Mutations in a nanobody designed against RelE

The target was the addiction module toxin RelE from Phyllobacterium zundukense.

Target sequence: MKQLKFLGDSIKRLRDFPAFARQDAGYQLDKVQRGEEPDDYKPMPSISRGVAEIRIWDDSGTYRLIYTAKMPDAVCVLSVFQKKTQTTRAQEIRLA

Starting nanobody, numbered sequentially along the chain: QVQLQESGGGLVQAGGSLRLSCAASGSIFSDDDSGWYRQAPGKQRELLASIGDDDKTSYADSVKDRFTISRDNAKNTVYLQINSLKPEDTAVYYCNSFILSEDGTLRVYWGQGTQVTVSS

Folding the sequences together gives this model.
Amino acid sequence: MKQLKFLGDSIKRLRDFPAFARQDAGYQLDKVQRGEEPDDYKPMPSISRGVAEIRIWDDSGTYRLIYTAKMPDAVCVLSVFQKKTQTTRAQEIRLA
Amino acid sequence: QVQLQESGGGLVQAGGSLRLSCAASGSIFSDDDSGWYRQAPGKQRELLASIGDDDKTSYADSVKDRFTISRDNAKNTVYLQINSLKPEDTAVYYCNSFILSEDGTLRVYWGQGTQVTVSS
């Protein structure tokens, strides 16, 4: 089971999710730590090989976790954000 | 060490109700997010309801208006009231406790599950 590491302000942003989205995000990250795939994810080769986006759906909006699990002992959460626009999403990914 | 135990499942007629309980060893629910999930055979486990450390609740659209999550910190127990049950609600129901520690450590504790079977 891999360790979970949060880069930048991603842990603070995850804590700010509504409870339902935070629960689902925790569940999906736990699966990735065990070597399983998240329920709803998209590979992000435009960022780097081995990077993917977990998609979280909530009544308040949609949320994204950008992560990589290519390291043998860690899952790194690179960026956490609520999807507002494609431009905003690109900025969040670049800052990761 | 935290252990969770679900109870209250069983066989029930369509239209009936059950109250599921999730009892924890130790004092974890007052500071944790808790959630109820279910998993039918051959399907992915799905989140049904959540209750945060601030007692705010949220529900999946599929069970909104029929299910109610609550917490009793004195009994260290989280409940799921499940009403107006349908055959498609048949599944194993799981509770969890979710802790994201100040150091960034994620800990998720699961119960063993309780079977709910709804007959037509």

All structures and outcomes here were predicted, and none was checked by experiment.

The first variant, L100Y in CDR3, came out ahead of the starting design in the prediction. The leucine had rested against target F6, I11 and L14, with a backbone hydrogen bond to R15. The tyrosine gave up that bond and lay against I11 and R15, plausibly because a flat ring suits the long arginine side chain. Binder D53 also gained a salt bridge to R15, and binder L106 took over the contact with F6. This variant became the baseline.

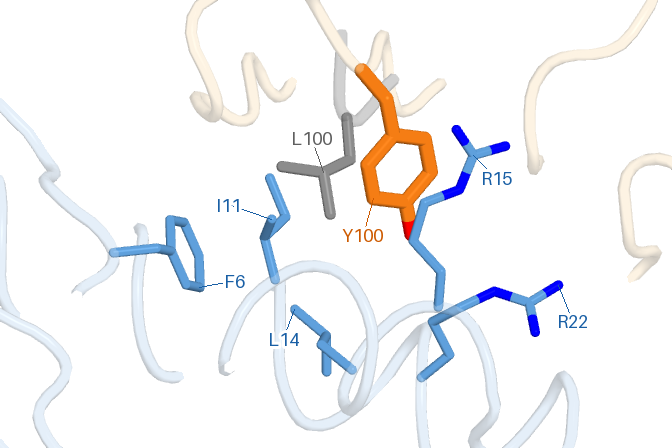
L100Y beside target F6, I11, L14, R15 and R22, with the old side chain gray, the new one orange and target residues blue. Here and below, any dashes link polar atoms that lie close in one sampled model; the text follows the consensus of the predictions, so the two can differ.

F98D, also in CDR3, was a large predicted loss. The phenylalanine had covered target Q23 and G26, and with aspartate there the nanobody could not be placed reliably. A short, charged side chain probably covered that stretch of helix poorly and was costly to shield from water. The baseline stood.

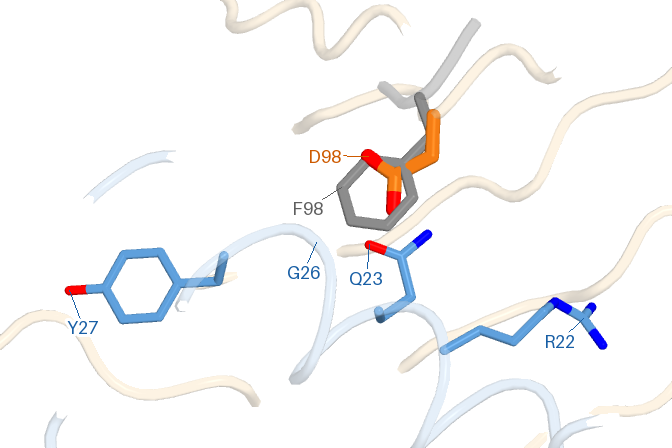
F98D with target R22, Q23, G26 and Y27.

Combining D33I in CDR1 with Y100D was computed to be strongly unfavorable. Binder D33 had formed a salt bridge with target R22, while Y100 had leaned on target I11 and R15. No dependable binding mode emerged, and the pair was dropped. Losing either the charge pair or the ring could have been responsible.

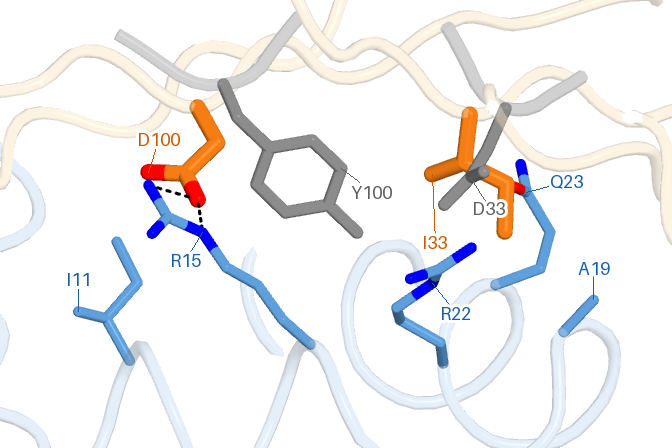
Y100D and D33I with target I11, R15, A19, R22 and Q23.

With S34R in CDR1 and Y100Q, the nanobody was expected to be a weaker binder. The serine had only grazed target Q23, and the variant's position on the target was too uncertain to read new contacts. Arginine may have been too bulky there, or glutamine a poor substitute for the ring against target I11 and R15. Neither was kept.

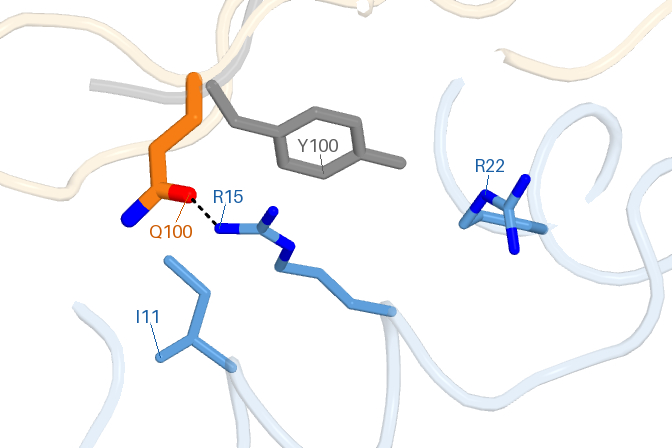
Y100Q with target I11, R15 and R22.

A variant carrying S50L and S58F in CDR2 and V108N in CDR3 fell far behind in the prediction. Binder S50 had hydrogen-bonded to the backbone of target F20 and touched Q23, binder S58 had sat against F20, and binder V108 against target D30. No trustworthy complex was obtained, and the baseline stayed. Leucine cannot make the serine's side-chain hydrogen bond, a plausible cost, though the three mutations were not separated.

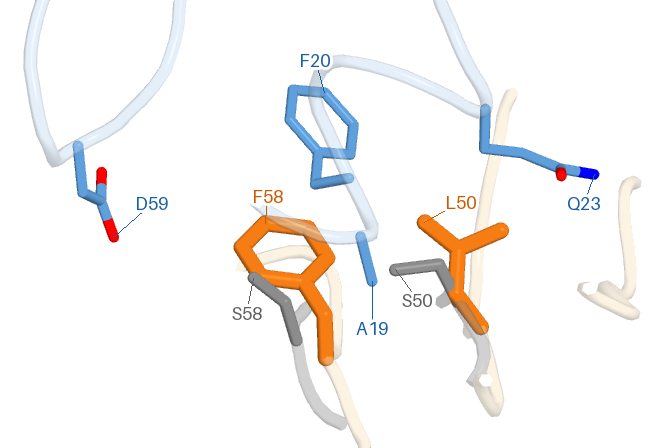
S50L and S58F with target A19, F20, Q23 and D59.

G52T in CDR2 and S101Y in CDR3 together gave a predicted gain. The glycine had scarcely reached target A19 and R22, whereas threonine settled against both, apparently filling a small gap. Binder S50 added a hydrogen bond to the A19 backbone, and binder D53 a salt bridge to R22. Position 101 had no lasting target contact before or after, so the contacts pointed toward the threonine without proving it responsible. Both mutations entered the baseline.

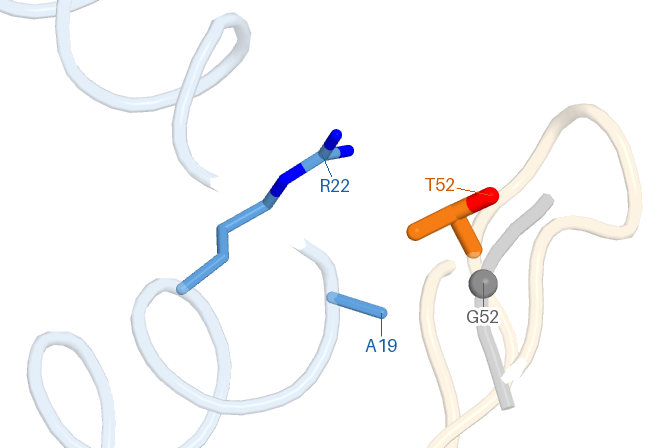
G52T with target A19 and R22.

On its own, S34D was predicted to be harmful. The serine had been at the edge of contact with target Q23, and the aspartate residue made a hydrogen bond to it through the binder's backbone, so the contacts did not explain the loss. One possibility was that another negative charge sat badly after the binder's run of D31, D32 and D33. Serine was retained.

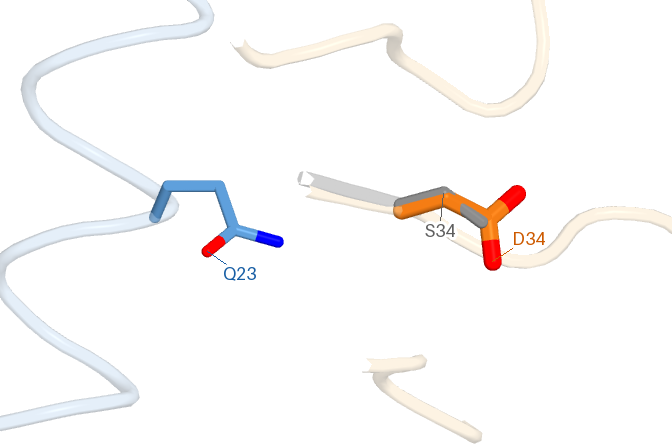
S34D with target Q23.

Pairing S58F with R107E in CDR3 was computed to be favorable. The serine had touched only target F20, while the phenylalanine spread over A19 and F20, a reasonable match of nonpolar surfaces. Position 107 had no sustained target contact either way. Elsewhere, binder D54 gained a salt bridge to target R22, binder G104 made a backbone hydrogen bond with target F6, and binder D61 was no longer near the like charge of target D59. Both mutations were carried forward, their separate contributions unknown.

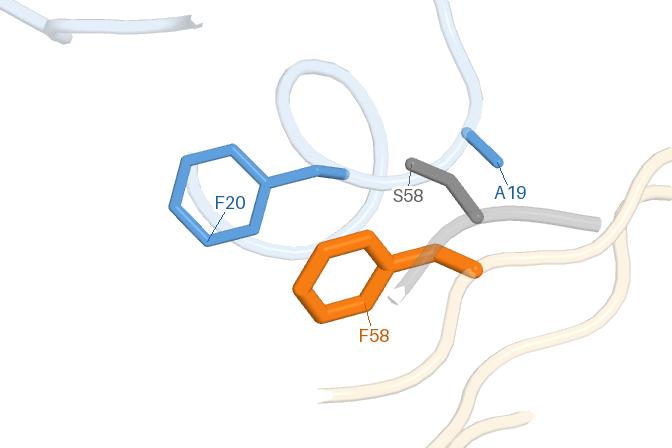
S58F with target A19 and F20.

N96P and Y101E, both in CDR3, were predicted to be very harmful as a pair. The asparagine had hydrogen-bonded to target Q23, while the tyrosine had only brushed target I11. The variant could not be positioned with any certainty and was discarded. Proline lacks the side-chain amide and may have distorted the strand leading into CDR3, although the glutamate could also have contributed.

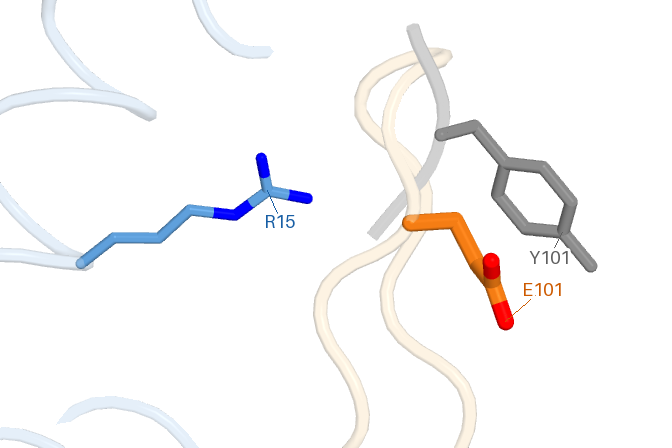
Y101E with target R15.

D33M with Y101T produced a large predicted loss. Methionine exchanged the salt bridge to target R22 for contacts with A19, R22 and Q23, and threonine lost the tyrosine's faint touch on target I11. Binder D32 picked up salt bridges to target R15 and R22, while binder D54 lost its own to R22. The new contacts evidently did not compensate, which suggested a preference for aspartate at 33, a role for Y101, or both. The baseline was unchanged.

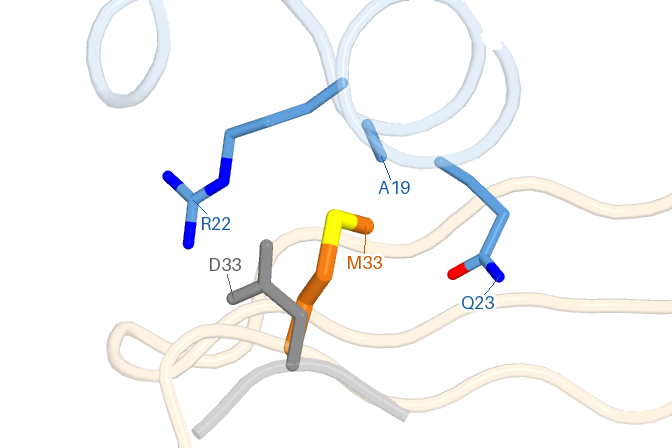
D33M with target A19, R22 and Q23.

The combination of D53V in CDR2, F58I and Y100H was expected to be a much weaker binder. It removed the side chain that bridged target R15 and R22, the ring over A19 and F20, and the tyrosine against I11 and R15. With three contact sites altered and no credible placement of the nanobody, the cause could not be assigned. None was adopted.

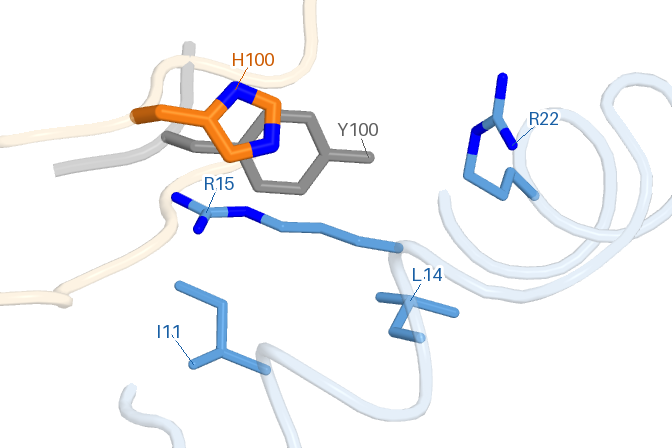
Y100H with target I11, L14, R15 and R22.

D53Q together with F58H came out far behind in the prediction. Glutamine replaced the salt bridges to target R15 and R22 with a hydrogen bond to R22, and histidine kept the contact with target F20 but lost A19. Binder D54 also lost its bridge to R22, and binder D61 again lay near target D59. Poorer charge pairing or a more polar ring against F20 may have mattered, and both mutations were set aside.

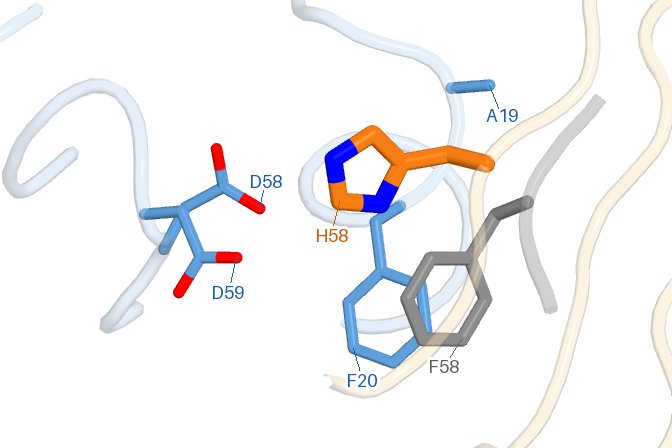
F58H with target A19, F20, D58 and D59.

K56S in CDR2 and F98Q were jointly predicted to be helpful. Position 56 remained barely within reach of target A19. Glutamine at 98 preserved the phenylalanine's contacts with target Q23 and G26 and added a hydrogen bond to the Q23 backbone. Unlike the aspartate tried earlier, it was uncharged, longer and able to donate such a bond, which may explain why it fitted. The pair became part of the baseline, despite the loss of binder D54's bridge to target R22 and binder G104's bond to target F6.

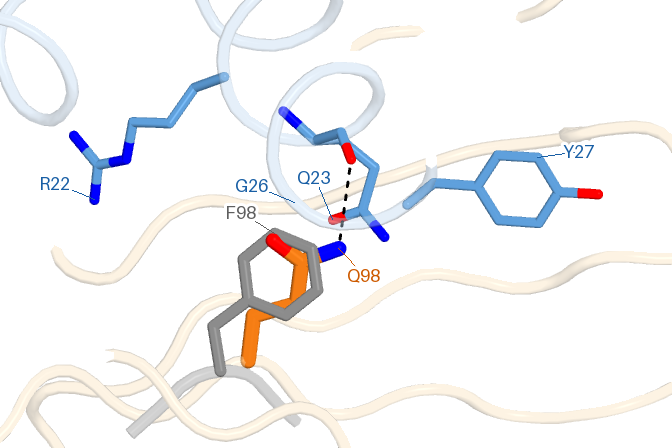
F98Q with target R22, Q23, G26 and Y27.

The single mutation S34N brought a predicted gain and was kept. Like serine, the asparagine hardly met target Q23, so the contacts offered no explanation. Set against the loss with the similarly shaped aspartate, though on an earlier baseline, the result suggested that this position preferred a neutral amide to a charge.

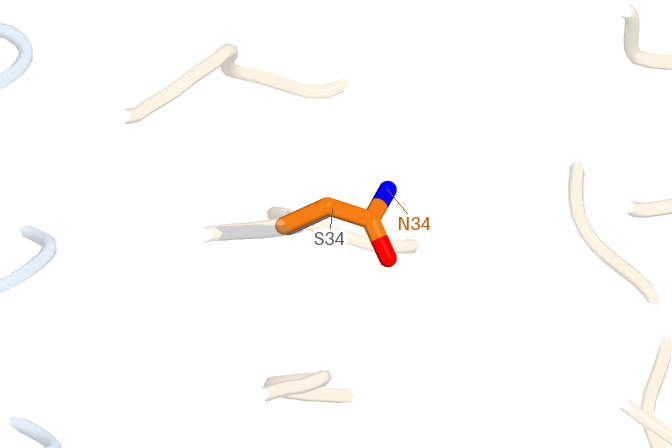
S34N, with no target residue close enough to be drawn.

F58G with E102R in CDR3 was predicted to be harmless, with no clear gain either. The ring had rested on target F20, and glycine left only glancing contact with A19 and F20. Position 102 had no regular target contact in either form. Binder Y37 gained a hydrogen bond to the backbone of target Q23, and binder L47 reached target D24, perhaps offsetting the missing ring. The baseline was left as it was.

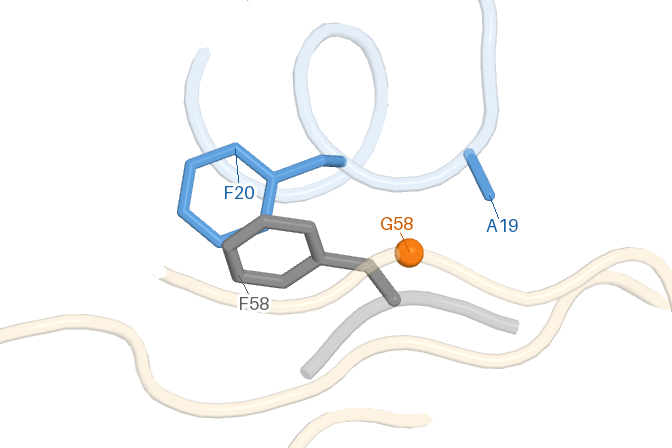
F58G with target A19 and F20.

T57A in CDR2 with the reversion Q98F was computed to be highly unfavorable. Position 57 was marginal to target A19 with either side chain. Phenylalanine at 98 still covered target Q23 and G26 but lost the hydrogen bond to the Q23 backbone, and added contacts from binder Y37, S50 and F58 did not rescue the variant. This again suggested that the glutamine mattered, although T57A might have disturbed CDR2. Both were rejected.

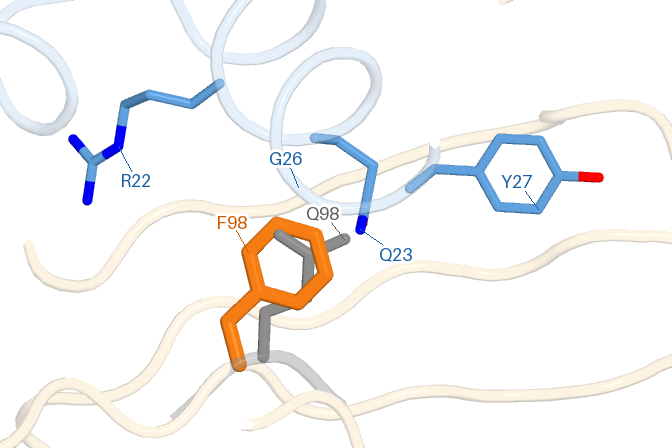
Q98F with target R22, Q23, G26 and Y27.

S30G in CDR1, D53S and F58G together came out ahead in the prediction. Binder position 30 had no consistent target contact before or after. Serine at 53 gave up the salt bridges to target R15 and R22, and glycine at 58 gave up the ring's contact with F20. In return, binder Y37 lay against target Q23 and hydrogen-bonded to its backbone, and binder R45 met target Y27. Smaller CDR2 side chains may have let the framework seat more closely. Neither D53 nor F58 was therefore indispensable, and all three mutations joined the baseline.

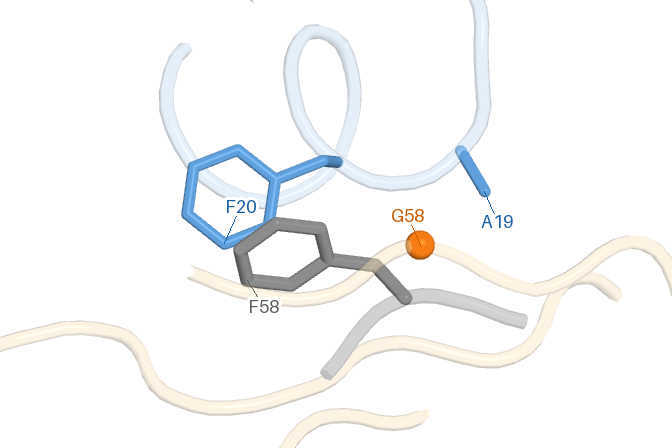
F58G with target A19 and F20.

G35L in CDR1 with Y100F led to a large predicted loss. Phenylalanine kept the tyrosine's contacts, by then with target I11, L14, R15 and R22. Leucine pressed against target Q23, which glycine had only skimmed, and binder Y37 lost both hydrogen bonds and its side-chain contact with Q23. Although binder S50 gained a bond to Q23, the leucine seemed to have crowded this polar site. The missing tyrosine hydroxyl could also have counted, and neither mutation was retained.

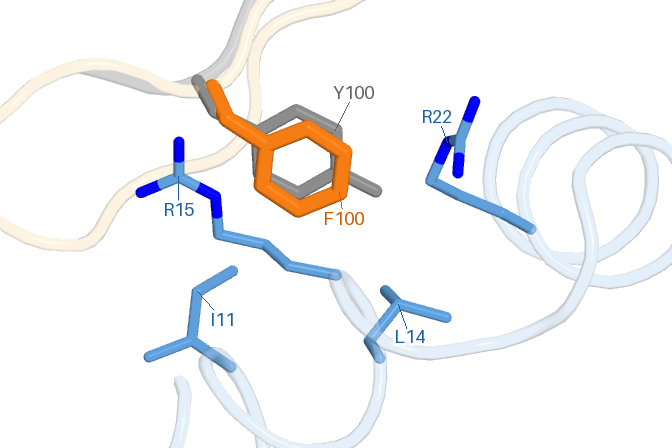
Y100F with target I11, L14, R15 and R22.

The best design was thus the baseline reached with S30G, D53S and F58G. It differed from the start by S30G, S34N, G52T, D53S, K56S, S58G, F98Q, L100Y, S101Y and R107E, and came out far ahead of it, with a confidently predicted interface.

Final sequence: QVQLQESGGGLVQAGGSLRLSCAASGSIFGDDDNGWYRQAPGKQRELLASITSDDSTGYADSVKDRFTISRDNAKNTVYLQINSLKPEDTAVYYCNSQIYYEDGTLEVYWGQGTQVTVSS

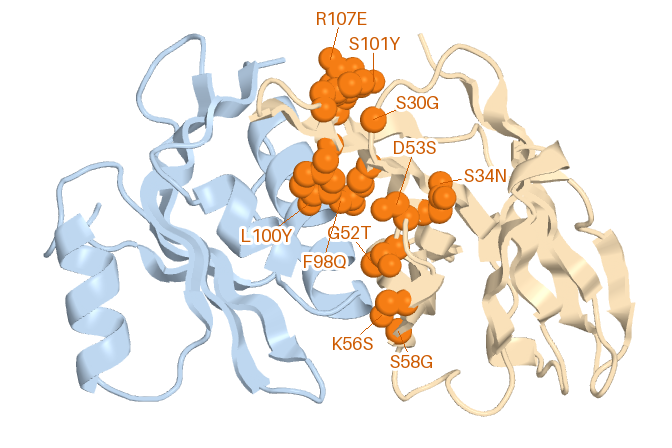
The final complex, with the target pale blue, the binder pale orange and side chains that differ from the start as orange spheres.

The predictions favored a binder that surrounded target Q23 with neutral hydrogen-bonding side chains, here Y37, N96 and Q98, with nearby S50 bonding to the backbone of target A19 and F20. They favored tyrosine at 100 across target I11, L14, R15 and R22, threonine at 52 against A19 and R22, and asparagine at 34. Aspartates at 31 and 33 paired with target R15 and R22, and binder K64 with target D59. Nonpolar contact came from binder L106 on target L4 and F6, binder L47 and A60 on F20, and binder Y37 and W110 on Y27, while positions 53 and 58 could be small.

The clearest predicted liabilities were aspartates at 34 and 98. Leucine at 35 or 50, proline at 96, and replacements for D33 or Y100 appeared only in combinations that lost, so the predictions favored avoiding them, with less certainty about each one alone.